Engineer: The binder covers a mostly helical surface, rich in charged side chains, on a chemoreceptor zinc-binding domain-containing protein from Rhodobacterales.

The target is: MMTVTETGKGNAQIRDAICAHADWKRRLSECIDKGALEKTADEISRNDQCAFGQWLASLSTDPDDPSMEKFEMIKGLHARFHREAGKIAVNVEGGDRSAARELYESPGFRRLTNSLILNLNDWREDFRDILNR

The starting minibinder is: MKKQTLKEIEDLRELIDEFADFVVDVQAELAKKGFGVEERIFRLASKKALDIMRSFLKEVEEEYKQ

A model of the two together, with the target as the first chain:
């Protein structure tokens, strides 16, 4: 745990991140079909442009905390998600819908986005005990 | 290595990826409701199912080793 006093807030932040990134993936598919983005590819590629990324950056870290491994894994997956989504977006901006769709449907991007959501839910389990009270 | 056997492994990977897509979609929908009995049961059960499938894929890949 980054802090005990933020356990309930952490659960809500992770829940919101799950919903936002699942919804965002669907919306990216729609953007590919339309040939138009809601944000620039540069903005999409930056993991500090979403509420979850900003929340991750705000957390106090303690190398002795047993939950640090999950936190670092989530940070890595989230940053990779934005980088790969940015690559897809570059192709949309360049008018190459076919290349954007190919990257979007690639096994690598598919597994990356699924891994992010699944690991967020796994990390969310660490906050469960607060809600049982 | 025989092409058909490689295709069978690729097909299994795709099946697992399709199931993972489904699991992620349902988990995200349930997460909108917050923590609940339905959410927790599905999350834990689907995680176990994916772990089993991935273990099976790993066994098939190991039997296929050169």
């Amino acid at each position: 745990m980054m802090t005990v006093t933020e356990t309930g807030k952490g659960n809500a932040q992770i829940r919101d991140a799950i919903c936002a990134h699942a919804d965002w993936k669907r919306r990216l598919s729609e953007c590919i079909d339309k040939g138009a983005l809601e944000k620039t590819a540069d903005e999409i590629s930056r993991n500090d442009q979403c509420a979850f990324g900003q929340w991750l950056a705000s957390l106090s870290t303690d190398p002795d905390d047993p939950s640090m491994e999950k936190f670092e894994m989530i940070k890595g997956l989230h940053a990779r998600f934005h980088r790969e989504a940015g690559k897809i977006a570059v192709n949309v901006e360049g008018g190459d819908r076919s290349a954007a769709r190919e990257l979007y449907e690639s096994p690598g991007f598919r597994r990356l986005t699924n891994s992010l959501i699944l690991n967020l839910n796994d990390w969310r389990e660490d906050f469960r005990d607060i809600l049982n009270r | 290595m025989k092409k058909q056997t490689l295709k069978e492994i690729e097909d299994l990977r795709e099946l697992i990826d399709e199931f993972a897509d489904f699991v992620v979609d349902v988990q995200a929908e349930l997460a909108k409701k917050g923590f609940g009995v339905e959410e927790r049961i599905f999350r834990l059960a689907s995680k176990k199912a994916l772990d089993i499938m991935r273990s099976f894929l790993k066994e098939v890949e190991e039997e296929y080793k050169q």

How should I read the trials?

Analyst: All structures and effects are computed, with each effect reflecting how a prediction model rates the interface, and nothing is measured. The binder has two helices joined by a loop. Each trial makes substitutions in the parent, the best design so far.

Engineer: What do D17E, V24L and Q27H do in the first helix? D17 forms a salt bridge with target R111, V24 rests against target N114, I117 and L118, and Q27 hydrogen-bonds to target N121.

Analyst: The predicted effect is strongly negative, and no reliable pose emerges. Larger side chains may crowd this face, though the blame can't be divided.

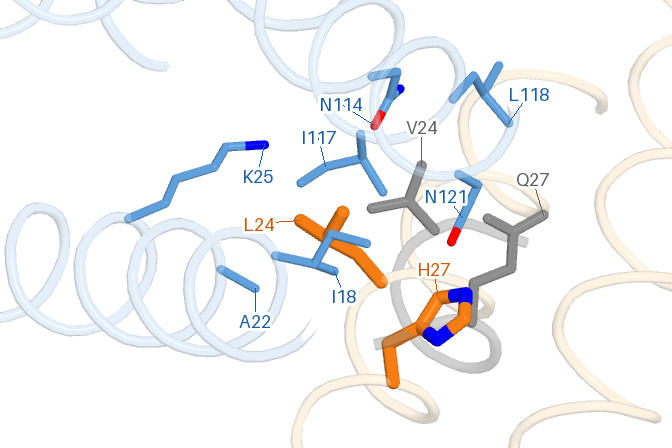
V24L and Q27H near target N114, I117, L118 and N121, with old side chains gray, new ones orange and target residues blue. Each close-up shows one of several predicted models, with close polar atoms joined by dashes; some don't hold up in repeat predictions, and the text doesn't count them.

Engineer: And R13F, F35P and R40A? R13 grazes target R111, F35 in the loop lies against target N11, R124 and R128, and R40 in the second helix pairs with target E125.

Analyst: They are predicted to be damaging. F13 leans on R111, but P35 only brushes target D129 and I130, and A40 has no lasting contact. Those losses probably outweigh the gain.

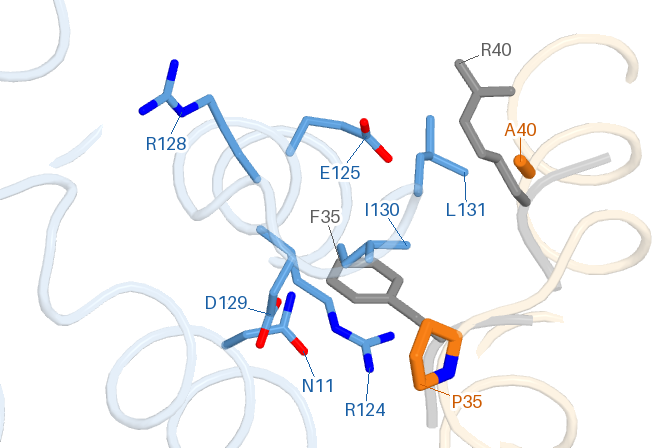
F35P and R40A near target N11, R124, E125 and R128.

Engineer: Next are R13Q, E18D and V60P. R13 and E18 just reach target R111 and R110 respectively, and V60 is off the interface.

Analyst: This set is predicted to be tolerated. Q13 settles against R111, D18 pairs with R110 and binder A20 meets target N114, while F35 loses target R128. The changes may cancel.

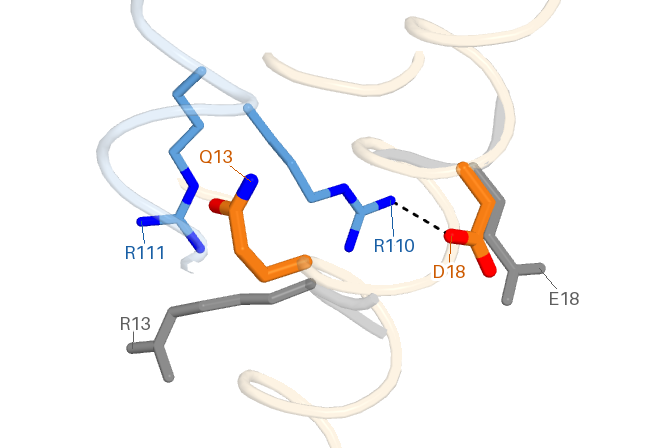
R13Q and E18D beside target R110 and R111.

Engineer: What about D21Y, K32L and R43H? D21 pairs with target R110 and hydrogen-bonds to target N114, K32 touches target C19, and R43 pairs with target E125.

Analyst: The predicted effect is negative, with the binder's placement uncertain. Giving up salt bridges on both helices could explain it.

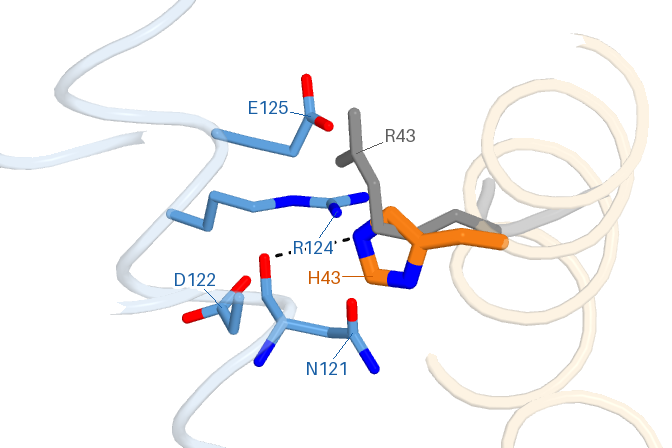
R43H among target N121, D122, R124 and E125.

Engineer: Take R13E, D21K and K47R. R13 skims target R111, D21 bridges to target R110, and K47 lightly meets target D122.

Analyst: These are predicted to be damaging, and no dependable pose results. Lysine at 21 would face the positive R110, so repulsion is plausible.

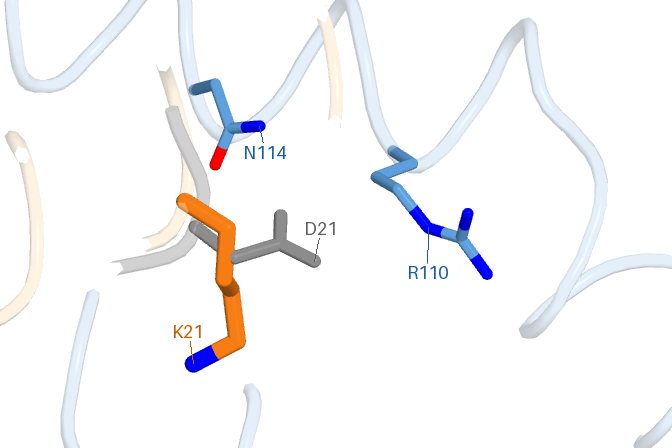
D21K beside target R110 and N114.

Engineer: How do D21R, F35T and R40D fare? D21 and R40 pair with target R110 and E125, and F35 lies against target R124 and R128.

Analyst: The predicted effect is negative, without a trustworthy pose. Both charge reversals would bring like charges together, but neither is isolated, and the aromatic contact goes too.

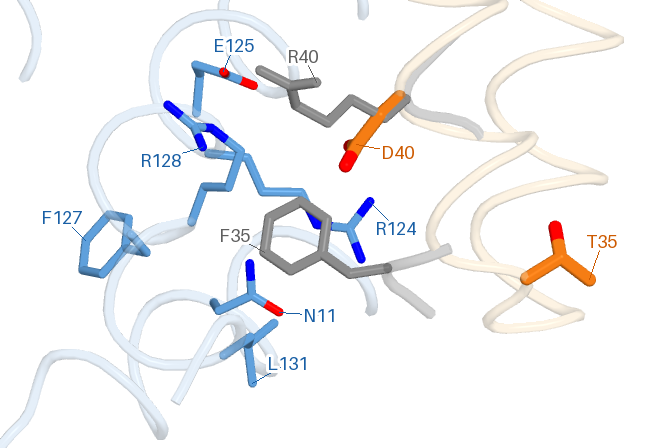
F35T and R40D, laid onto the parent's pose, near target R124, E125 and R128.

Engineer: Consider A20L, D21P and A28V. A20 and A28 graze target N114 and I18 respectively, and D21 holds target R110 and N114.

Analyst: Together they are predicted to be damaging. L20 reaches target N114 and L118, and V28 reaches target A22 and I117. But P21 only skims N114, and binder E14, D17 and F35 each lose contact with a target arginine. Proline may distort the helix.

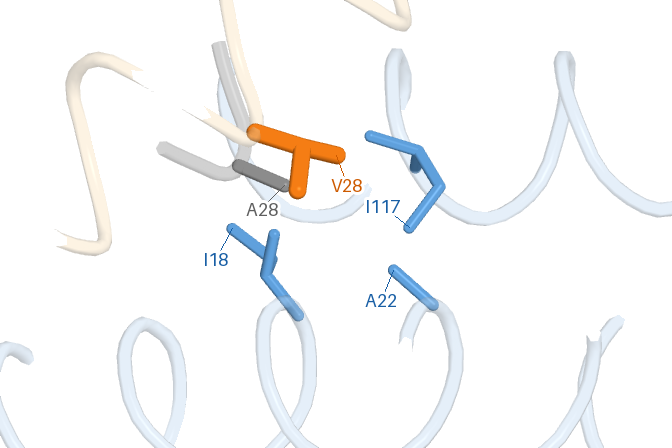
A28V near target I18, A22 and I117.

Engineer: And A31W with G34Y? A31 sits lightly against target R15, I18, C19 and R124, and G34 in the loop just reaches R124.

Analyst: The predicted effect is strongly negative, and the pose is unresolved. There may be too little room for large rings around the turn.

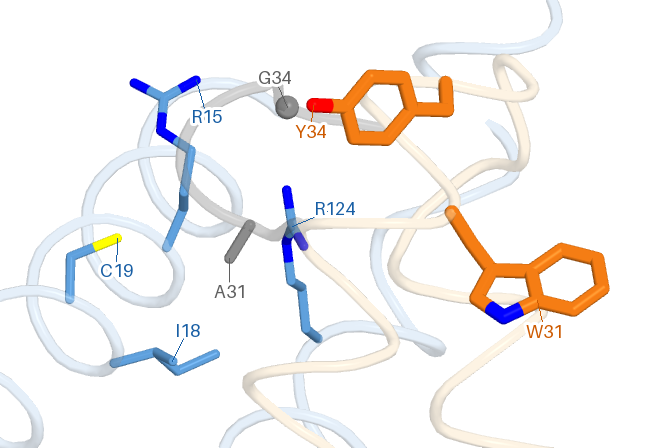
A31W and G34Y, laid onto the parent's pose, near target R15, I18, C19 and R124.

Engineer: What of A31D, G34W and F35D? A31 and G34 make those same light contacts, and F35 rests on target N11, R124 and R128.

Analyst: They are predicted to be severely damaging, again with no credible pose. Bulk at 34 is a shared suspect, and a charge at 31 may sit poorly beside target I18.

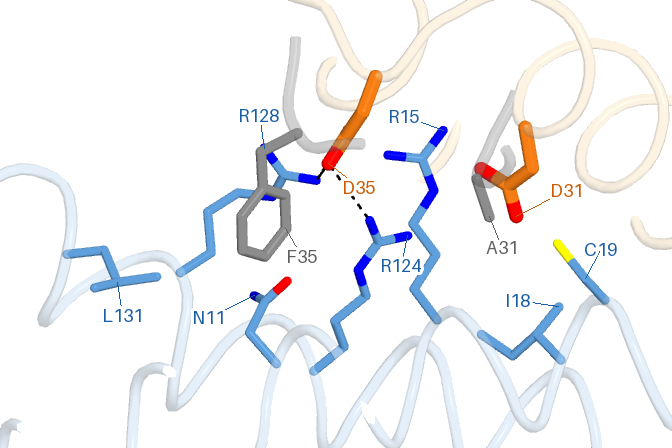
F35D and A31D near target N11, R15, I18, R124 and R128.

Engineer: Now E14Y, D17E and F35T. E14 pairs with target R110, D17 with target R111, and F35 has its loop contacts.

Analyst: The predicted effect is negative, and the binder can't be placed with confidence. Tyrosine cannot keep the salt bridge, and glutamate's extra length may not suit 17, though neither is tested alone.

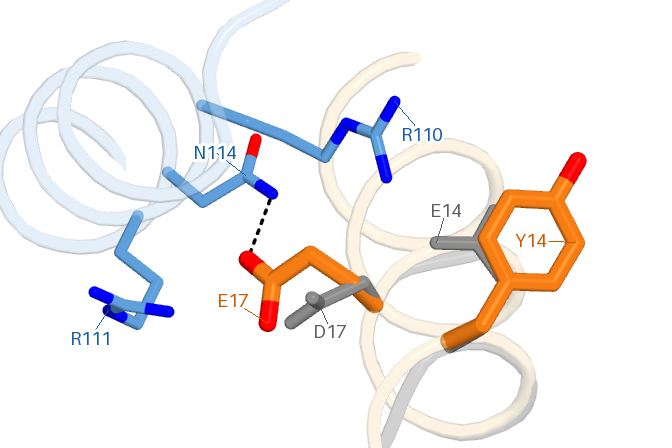
D17E and E14Y beside target R110, R111 and N114.

Engineer: How about D21Q and A31T? D21 engages target R110 and N114, and A31 brushes target R15 and its neighbors.

Analyst: The pair is predicted to be tolerated. Q21 keeps the hydrogen bond to N114, and T31 presses against R15. Both Q21 and E14 go without a salt bridge to R110, and F35 loses target R128. So the charge at 21 seems dispensable here, perhaps because the hydrogen bond survives.

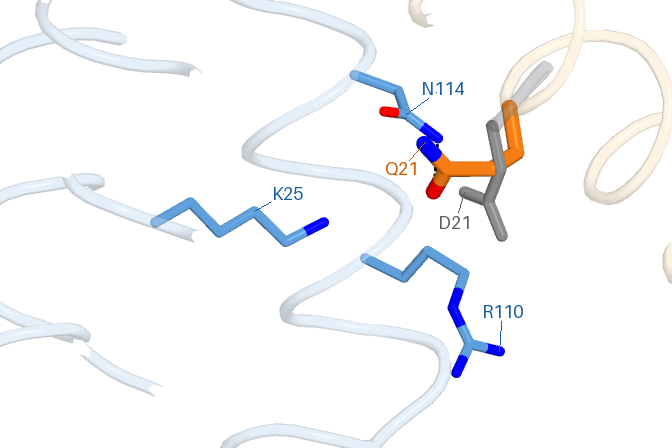
D21Q near target K25, R110 and N114.

Engineer: Next come R13Q, A28V and R40E. R13 skims target R111, A28 skims target I18, and R40 pairs with target E125 while close to the like-charged target R128.

Analyst: The predicted effect is strongly positive, and this becomes the parent. Q13 lies against R111, V28 against target A22, and E40 against R128, though near the negative E125. Binder D21 fits less closely against target R110. Better packing and fewer positive charges facing arginines may help. Yet R13Q and A28V appeared earlier in sets that brought no gain, so no substitution earns sole credit.

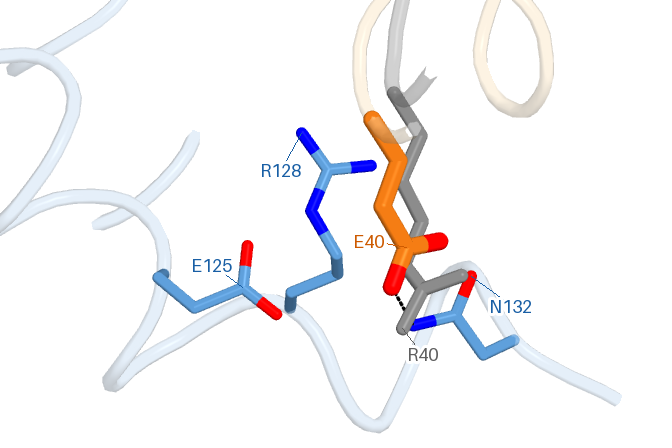
R40E near target E125, R128 and N132.

Engineer: From there, what do Q27A, V28I and E40R do? Q27 hydrogen-bonds to target N121, V28 touches target A22, and E40 touches target R128.

Analyst: The predicted effect is neutral, so the parent stays. A27 hardly reaches N121, I28 keeps A22, and R40 regains target E125. Binder K32 loses target C19, and binder R43 and K47 lose the parent's salt bridges to target D122. Evidently the earlier gain can survive without glutamate at 40.

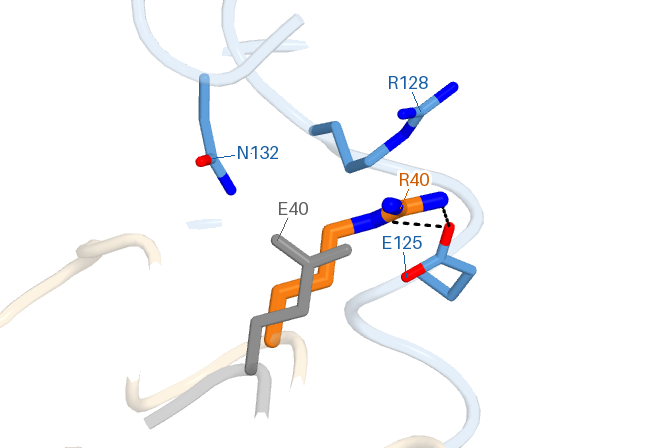
E40R near target E125, R128 and N132.

Engineer: And F35A, E40R and V60A? In this parent, neither F35 nor V60 keeps a target contact, and E40 lies against target R128, near E125.

Analyst: They are predicted to be advantageous, and all carry forward. A35 and A60 stay off the target, while R40 pairs with E125 and still touches R128. Binder R43 gains a hydrogen bond to the backbone of target N121, and binder L44 meets E125, although the bridges to target D122 go. The second helix may sit better, but E40R also featured in a neutral trial, so the contacts only partly explain this.

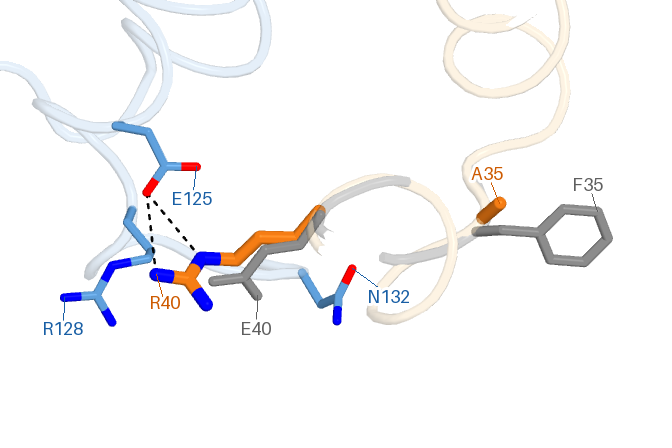
E40R and F35A near target E125, R128 and N132.

Engineer: What about E14P, R43Y and L44F? E14 pairs with target R110, R43 bonds to target N121 and E125, and L44 touches E125.

Analyst: The predicted effect is negative. P14 and F44 make no lasting contact, Y43 merely rests on N121, and binder Q27 loosens against that residue. Lost salt bridges on both helices are a likely cause, and proline may add strain.

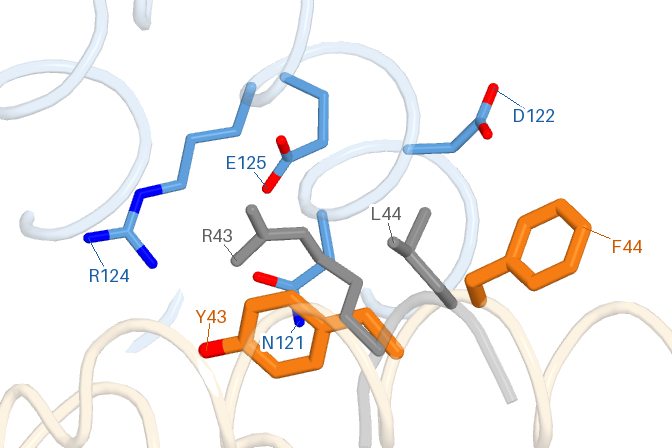
R43Y and L44F near target N121, D122, R124 and E125.

Engineer: Then R40Y, R43K and R54M? R40 and R43 both pair with target E125, and R54 grazes target L118.

Analyst: These are predicted to be tolerated, leaving the parent in place. Y40 lies against target E125 and R128, and K43 keeps the salt bridge. M54 and binder L44 end up off the target. A positive charge at 43 may be enough to satisfy E125.

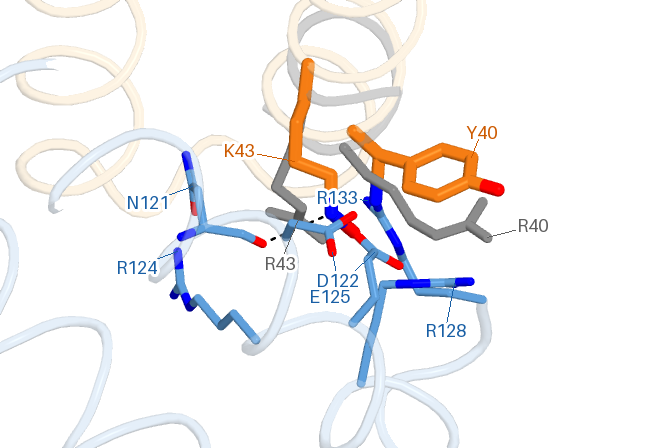
R43K and R40Y near target N121, E125 and R128.

Engineer: What do L15E and G34D do? Binder L15 has no lasting target contact, and G34 now brushes target R15.

Analyst: The predicted effect is positive, and both are kept. Binder E15 stays off the interface, while D34 rests against target R15 and forms a salt bridge. That pairing is the likelier cause, though it isn't isolated. A short acid seems to fit where aromatic rings may not.

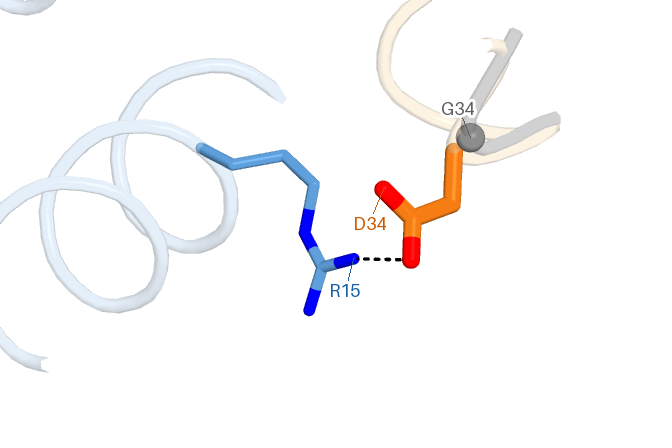
G34D beside target R15.

Engineer: Which design is best overall?

Analyst: That last one, which carries R13Q, L15E, A28V, G34D, F35A and V60A. Its predicted interface is confident and far better than the starting one.

Its sequence is: MKKQTLKEIEDLQEEIDEFADFVVDVQVELAKKDAGVEERIFRLASKKALDIMRSFLKEAEEEYKQ

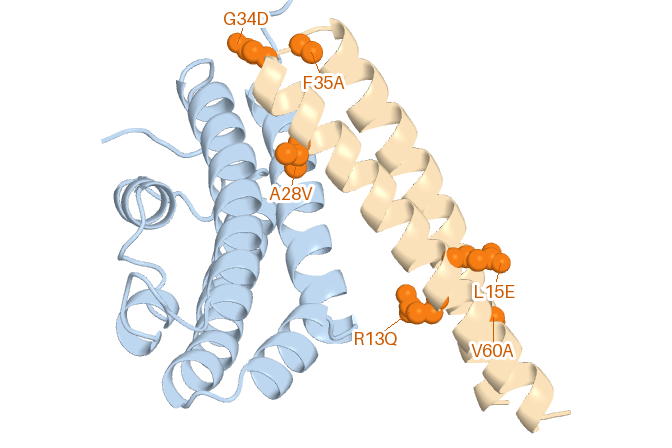
The final complex, with the target pale blue, the binder pale orange and side chains that differ from the start as orange spheres.

Engineer: So what does this target want from a binder?

Analyst: The predictions favor acids facing its arginines: binder E14 and D21 at R110, D17 at R111, D34 at R15 and E39 at R124. Position 21 also accepts glutamine, which keeps the hydrogen bond to target N114. Between the charged ends, they favor compact hydrophobic residues, V24 against target I117 and L118 and V28 against target A22, with L50 also covering L118. Q13 and Q27 add neutral contacts with target R111 and N121. Position 43 seems to want arginine or lysine for target E125, while 40 is more permissive, and 35 can be small once it has left the interface.

With the caution that substitutions came in groups, the predictions disfavor aromatic bulk at 31 and 34, a positive charge or a ring at 21, a longer acid at 17, and proline along the first helix's contact face.